Q: The target is a bacterial DUF6471 domain-containing protein: MSQDWERKVKGMLKAELKRRDVTYQQLAEKLAVIGVSETPENIANKISRGRFSAVFLVQCLEVIGVTNVRLD

The starting binder is a nanobody, numbered sequentially along its chain: QVQLQESGGGLVQAGGSLRLSCAAAGRIGSAIGVGWFRQAPGKEREFVGTMTSIGNAIYYADSVKGRFIISRDNAKNTVYLQMNSLKPEDTAVYYCAAIFRDPNEDYVDVYWGQGTQVTVSS

The predicted pose of the binder on its target:
Amino acid sequence: MSQDWERKVKGMLKAELKRRDVTYQQLAEKLAVIGVSETPENIANKISRGRFSAVFLVQCLEVIGVTNVRLD
Amino acid sequence: QVQLQESGGGLVQAGGSLRLSCAAAGRIGSAIGVGWFRQAPGKEREFVGTMTSIGNAIYYADSVKGRFIISRDNAKNTVYLQMNSLKPEDTAVYYCAAIFRDPNEDYVDVYWGQGTQVTVSS
């Protein structure tokens, strides 16, 4: 089911943000420096749905310093 | 802490050029990205352009594309913004911002310069 995969992807990104204590506002600021324009509200919507692109995911992981992601 | 220092601002006539510099003591080589922003009086700060380590890419706002050029001198730990064909609309305080992966800490932070004034007269 696509909902199960969406839940896994959002859980993965939310876990990394929580581990690093990064708010959506802070994430938006970090993304802006690399030229990715996202409001905190749009970030929250994308993450809540779990329907963001792989590009968006990698951009987020990069600006919060994630080099490895565990799928388990 | 990382300190960013902008320089090169000033007064210039429309059609002229300026080159801004953003120098970072000791850590520019670990930057995930170095971007330029500007804020005109009474307006929100806006994105101008950025240089990222991701894909060695440079991105520009549409309003400056073709006129502004970002470049980097790693030996001097400096990023430049070459501004050509300047217009009165380019008048603003220009800020550099950098996002670094801290080698001693397990986090990434954003650092801002103090800004440099650019005034383009008609």
């Amino acid at each position: 089911m696509s909902q199960d995969w969406e839940r896994k992807v959002k859980g993965m990104l939310k876990a990394e943000l929580k581990r690093r204590d990064v708010t959506y506002q802070q994430l938006a600021e970090k993304l802006a420096v690399i030229g990715v324009s996202e409001t905190p509200e749009n970030i929250a919507n994308k993450i809540s749905r779990g329907r963001f692109s792989a590009v968006f995911l990698v951009q987020c992981l990069e600006v919060i310093g994630v080099t490895n992601v565990r799928l388990d | 802490q990382v300190q960013l220092q902008e320089s090169g601002g000033g007064l210039v006539q429309a059609g002229g050029s300026l080159r801004l510099s953003c120098a970072a003591a000791g850590r520019i080589g670990s930057a995930i990205g170095v971007g330029w922003f500007r804020q005109a009086p009474g307006k929100e700060r806006e994105f101008v352009g950025t240089m990222t380590s991701i894909g060695n890419a440079i991105y520009y706002a549409d309003s400056v594309k073709g006129r502004f050029i970002i470049s980097r001198d790693n030996a001097k730990n400096t990023v430049y913004l070459q501004m050509n064909s300047l217009k009165p609309e380019d008048t603003a305080v220009y800020y550099c911002a950098a996002i670094f992966r801290d080698p001693n800490e397990d986090y990434v932070d954003v650092y801002w310069g103090q800004g440099t004034q650019v005034t383009v007269s008609s």

Where do they meet?

A: At a mostly helical patch of the target, where hydrophobic V33, I34, V63 and I64 lie among charged R20, E29, K30 and E62. The binder contacts it through all three CDR loops and its framework. Every structure and effect here is computed, and none is confirmed by experiment.

Q: The first mutant has T to M at position 52 in CDR2 and V to Y at position 108 in CDR3. T52 touches target I34; V108 touches target V63 and I64, and its backbone hydrogen-bonds to target K30. Should I order it for better binding?

A: Predicted binding is about the same, so the start remains the incumbent, the best design so far. M52 still meets I34. Y108 keeps the backbone bond but trades V63 for target G65, while the binder loses its contacts with target E29.

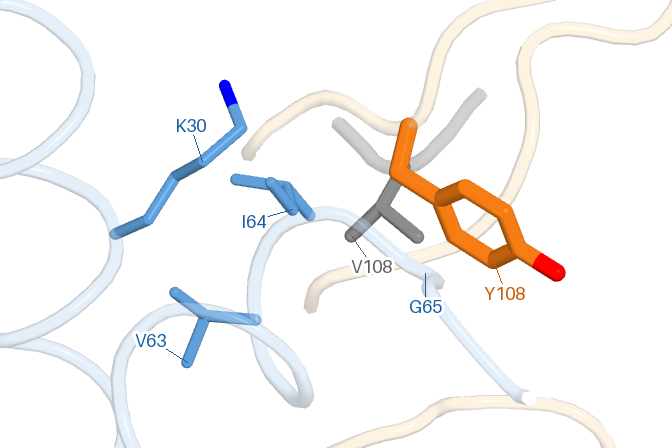
V to Y at position 108 beside target K30, V63, I64 and G65, with the old side chain gray, the new orange and the target blue. In every panel, a dashed line is a polar contact in that particular model; the text goes by what most predictions agree on, which may be fewer bonds.

Q: G to S at position 33, in CDR1, where glycine grazes target V33 and I34. Is this worse than the incumbent?

A: No, it is predicted to be equivalent. S33 hydrogen-bonds to target E62, but lost contacts with target E29 and V63 may offset that.

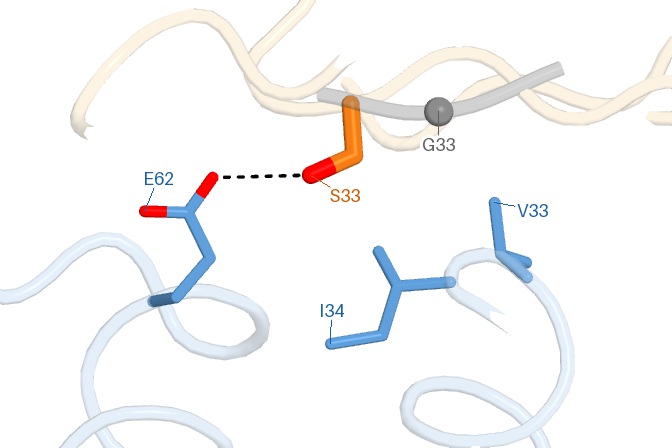
G to S at position 33, with target V33, I34 and E62.

Q: S to R at position 30, a CDR1 residue without lasting target contact. Worse or better?

A: Neither, by prediction. Arginine finds no steady partner either.

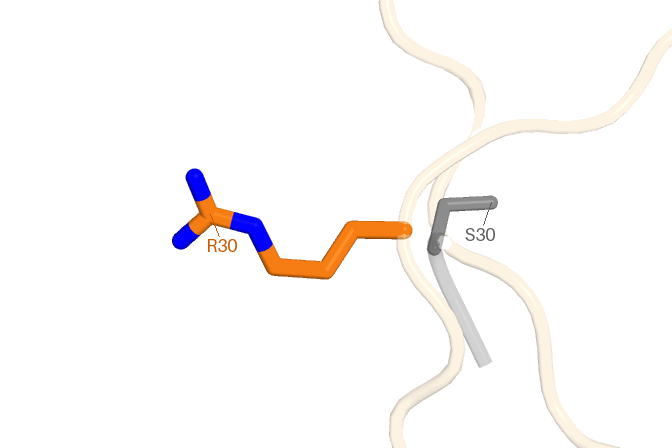
S to R at position 30, with no target residue near enough to draw.

Q: D to N at position 109, in CDR3. The aspartate forms a salt bridge with target K30. Is this worth ordering?

A: Expect about the same binding. Neutral N109 only brushes K30, which suggests the bridge is dispensable.

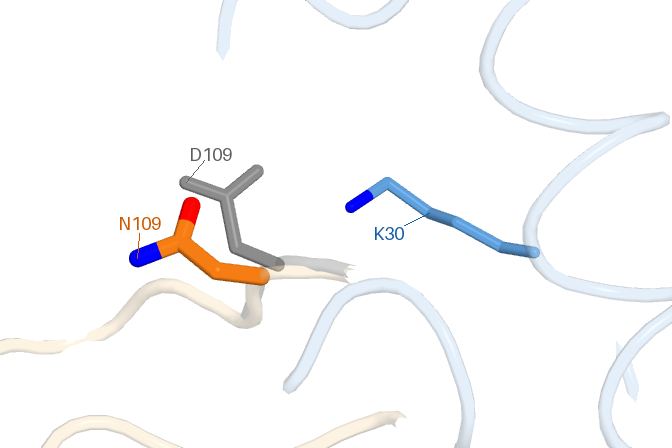
D to N at position 109, with target K30.

Q: T to P at position 50, in CDR2. T50 hydrogen-bonds to the backbone of target V33 and rests against I34. Does binding suffer?

A: Yes, it is predicted to be worse, and the binder cannot be placed reliably. Proline lacks the hydroxyl for that bond and may also distort the strand.

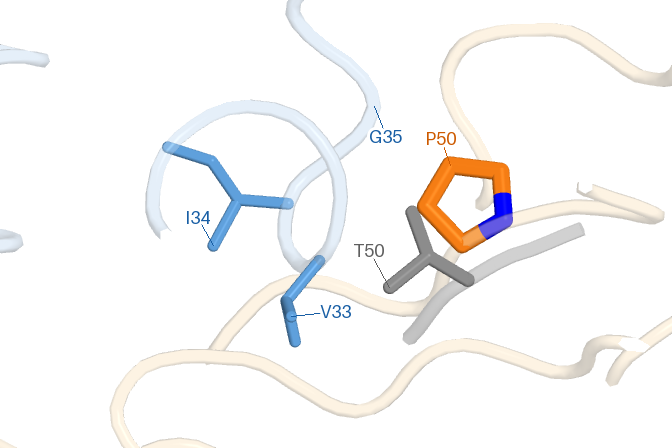
T to P at position 50, with target V33, I34 and G35.

Q: I to F at position 54 in CDR2, with I to L at position 99 in CDR3. I54 touches target E62; I99 nestles against target K30, V33 and V63. Worse or better?

A: Better, by prediction, and this becomes the incumbent. L99 keeps the same partners, F54 skims E62, and binder Y107 now meets target R20. Leucine may fit the hydrophobic patch more comfortably, but neither edit can be credited alone.

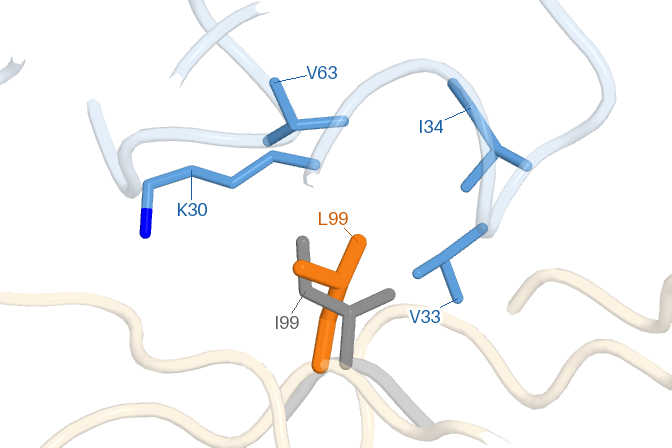
I to L at position 99, with target K30, V33, I34 and V63.

Q: L to F at position 99, with D to M at position 109. L99 sits against target K30, V33 and V63; D109 now only grazes K30. Would you order it?

A: Predicted binding drops sharply, leaving no trustworthy pose. The ring may be too bulky for leucine's place, though methionine could contribute.

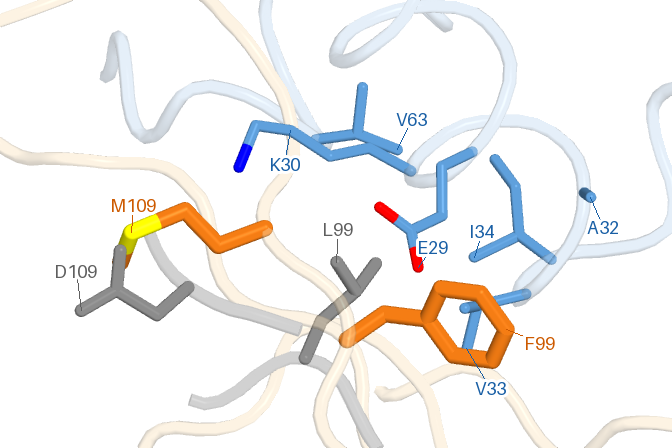
L to F at position 99 and D to M at position 109, laid onto the earlier pose, with target E29, K30, A32, V33, I34 and V63.

Q: S to P at position 53 in CDR2, where serine brushes target E62, with L to Q at position 99, on that same hydrophobic patch. Is this worse?

A: Yes, far worse in the prediction, with no dependable placement. Glutamine would put a polar amide against hydrophobic side chains, and proline may bend CDR2; either could be responsible.

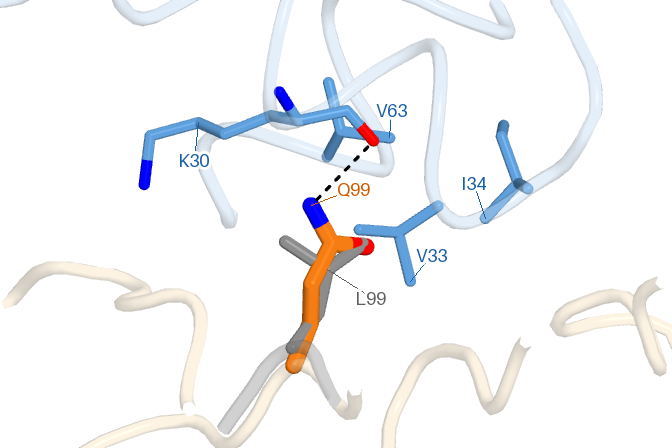
L to Q at position 99, with target K30, V33, I34 and V63.

Q: Y to I at position 59 in CDR2, which lightly touches target I34, with L to E at position 99, again on the patch. Worse or better?

A: Much worse, as modelled, and the pose is uncertain. Burying a charge beside target V33 and V63 is probably costly. Each replacement of L99 comes with a second edit, but their shared outcome points to that position.

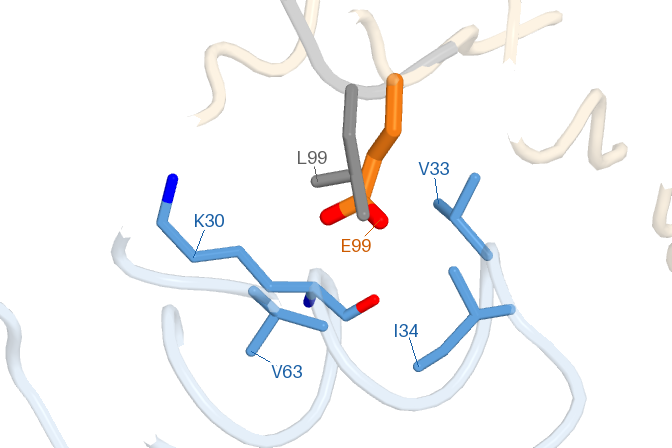
L to E at position 99, with target K30, V33, I34 and V63.

Q: Y to R at position 107, in CDR3. The tyrosine leans on target R20. Is this one to order?

A: Predicted binding improves, making it the incumbent. R107 holds no steady contact with the target, so the contacts leave the gain unexplained.

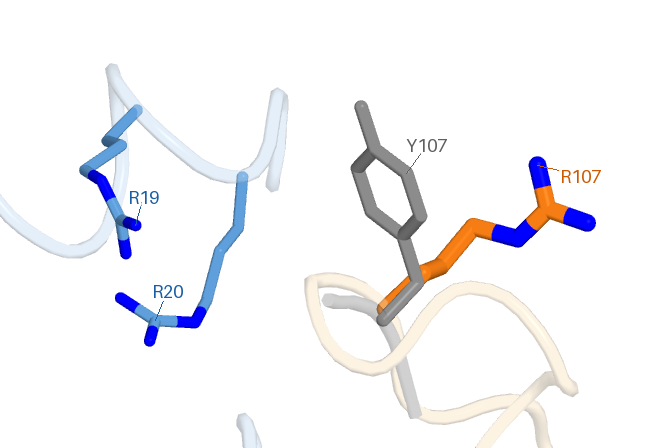
Y to R at position 107, with target R19 and R20.

Q: V to I at position 110, in CDR3, where valine touches target E29 and K30. Is it worse?

A: No, it is computed to be equivalent. I110 keeps E29 and exchanges K30 for target V33, apparently an even trade.

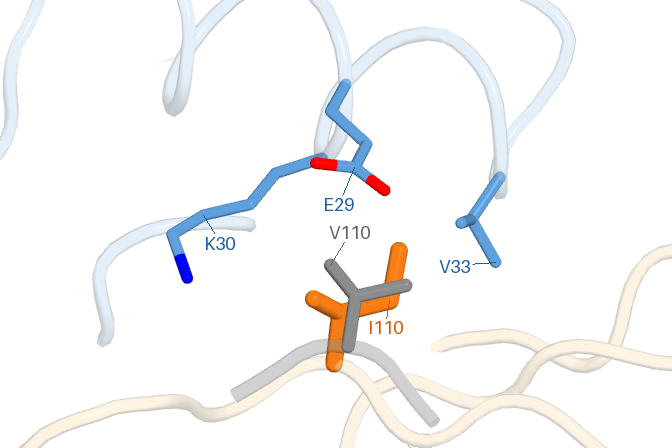
V to I at position 110, with target E29, K30 and V33.

Q: G to E at position 35 in CDR1, with F to L at position 54. Binder G35 grazes target V33; F54 here lies against target V58 and E62. Worse or better?

A: Far worse, by prediction. E35 presses on V33 and L54 has no lasting contact, while binder F37 and F47 lose target V33 and G35, respectively. A charge crowding the hydrophobic contact is a plausible cause, but losing the ring may matter too.

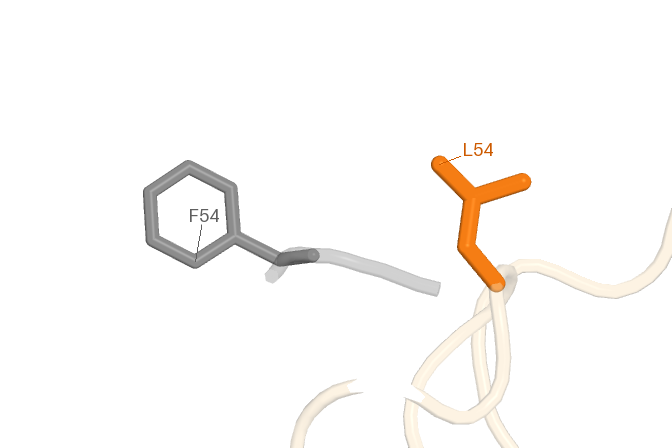
F to L at position 54, with the old binder laid onto the new pose and no target residue near enough to draw.

Q: V to T at position 108. The valine touches target V63 and I64, and its backbone bonds to target K30. Should I order it?

A: Binding is expected to improve, and this is the new incumbent. T108 retains those contacts and adds hydrogen bonds to K30 and the backbone of V63. Threonine likely succeeds by supplying a hydroxyl within valine's shape, whereas the earlier mutant with bulkier tyrosine brings no gain.

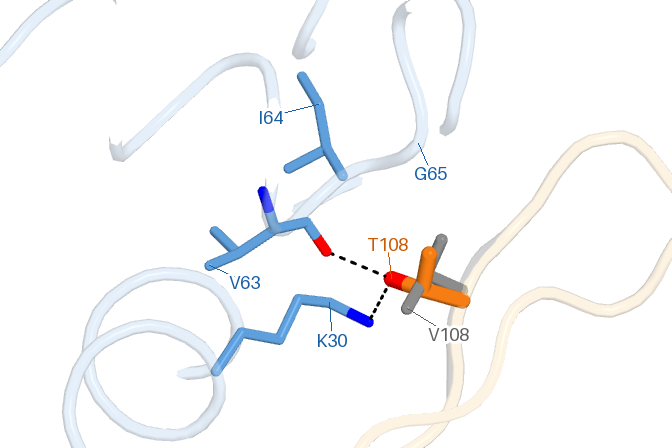
V to T at position 108, with target K30, V63, I64 and G65.

Q: R to Y at position 101, in CDR3. R101 forms a salt bridge with target E62 in the starting design, but now just skims target G65 and T67. Is this worse?

A: No, the prediction is level. Y101 settles against G65, seemingly a peripheral contact of little value.

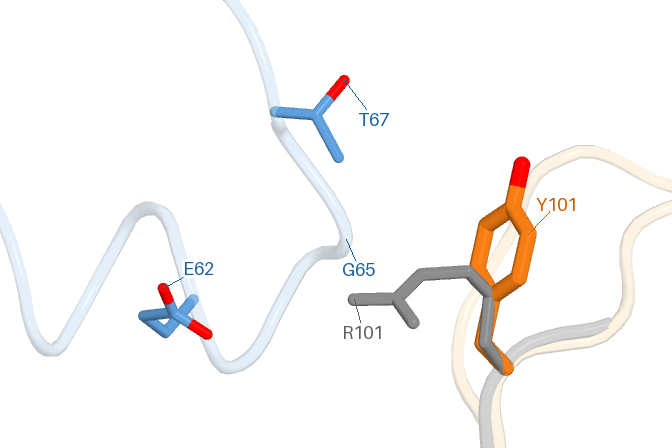
R to Y at position 101, with target E62, G65 and T67.

Q: G to A at position 33, near target V33 and I34, with D to Q at position 106 in CDR3, where aspartate makes a salt bridge with target R20. Worse or better?

A: Neither; predicted binding is unchanged. A33 stays in light contact, and Q106 makes a backbone hydrogen bond to R20, perhaps compensating for the bridge.

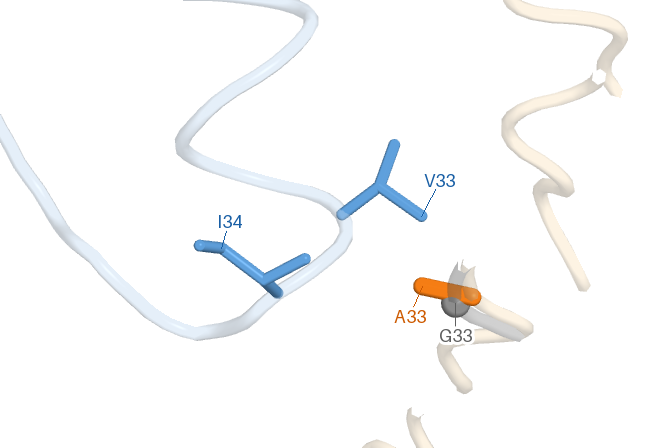
G to A at position 33, with target V33 and I34.

Q: A to V at position 97, in CDR3, where alanine just reaches target V33. Is it worth ordering?

A: Modelled binding is about the same. V97 packs against V33 while binder F37 loses it, so one contact seems to replace another.

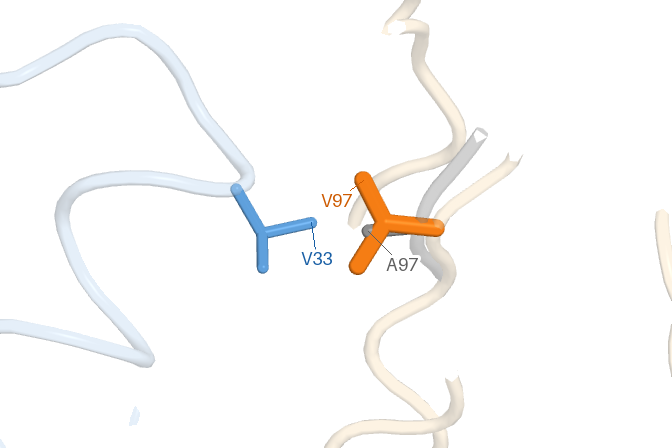
A to V at position 97, with target V33.

Q: G to I at position 33, the glycine that grazes target V33 and I34. Is this worse?

A: Yes, predicted binding falls steeply. I33 reaches target I34, E62 and V63, but binder T52 loses I34. Since serine and alanine are tolerated, the larger branched side chain probably wedges the surfaces out of alignment.

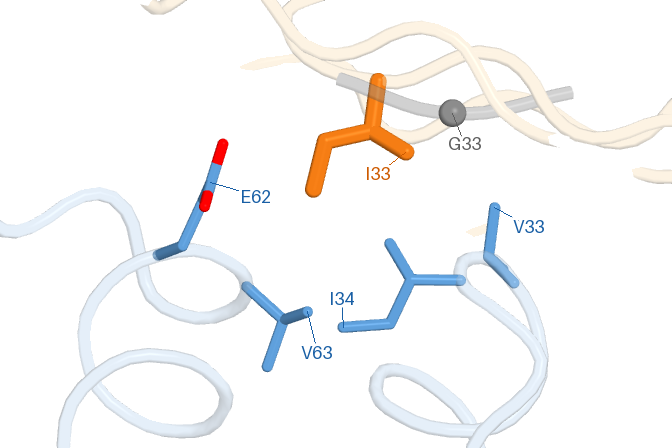
G to I at position 33, with target V33, I34, E62 and V63.

Q: I to L at position 32, in CDR1, where isoleucine rests on target E62. Worse or better?

A: Neither, in the prediction. L32 touches E62 more lightly, suggesting that close packing matters little here.

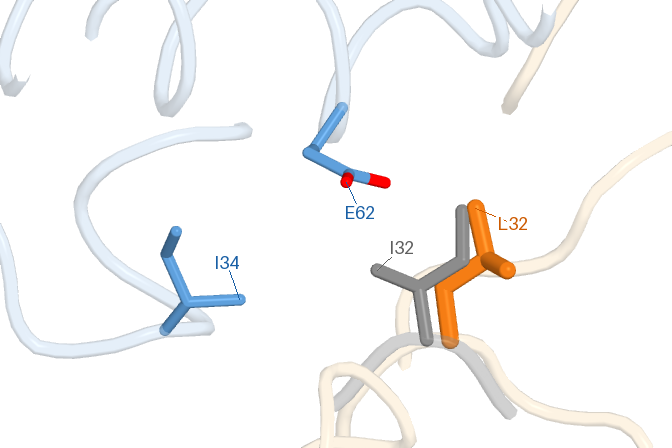
I to L at position 32, with target I34 and E62.

Q: Which design is best overall?

A: The incumbent carrying F54, L99, R107 and T108: QVQLQESGGGLVQAGGSLRLSCAAAGRIGSAIGVGWFRQAPGKEREFVGTMTSFGNAIYYADSVKGRFIISRDNAKNTVYLQMNSLKPEDTAVYYCAALFRDPNEDRTDVYWGQGTQVTVSS

It is predicted to bind far better than the start, with moderate confidence in the interface.

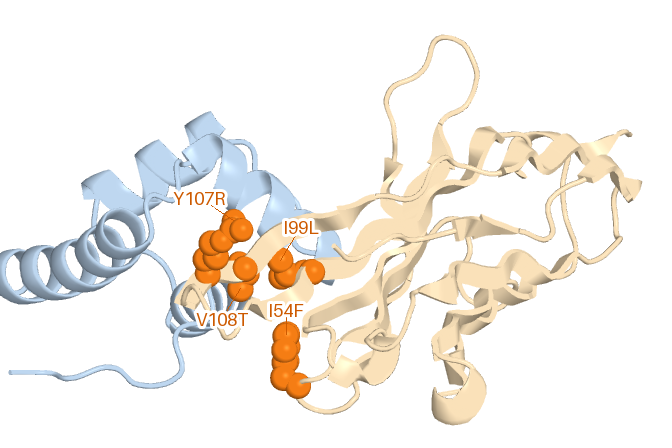
The final complex, target pale blue and binder pale orange, with side chains that differ from the start as orange spheres.

Q: What does this target want from a binder?

A: The predictions favor a snug cover over target V33, I34 and V63. On the binder, that means leucine at 99, threonine at 50 bonding to the target backbone, and threonine at 108 combining packing with hydrogen bonds. Framework F37 and F47 and a small branched residue at 110 complete the surface. F54 and R107 are worth keeping, though their roles are unclear, while the salt bridges from 106 and 109 appear optional.

They disfavor proline at 50 and bulk at 33. Less certainly, because those edits come paired, they argue against aromatic, polar or charged residues at 99 and glutamate at 35.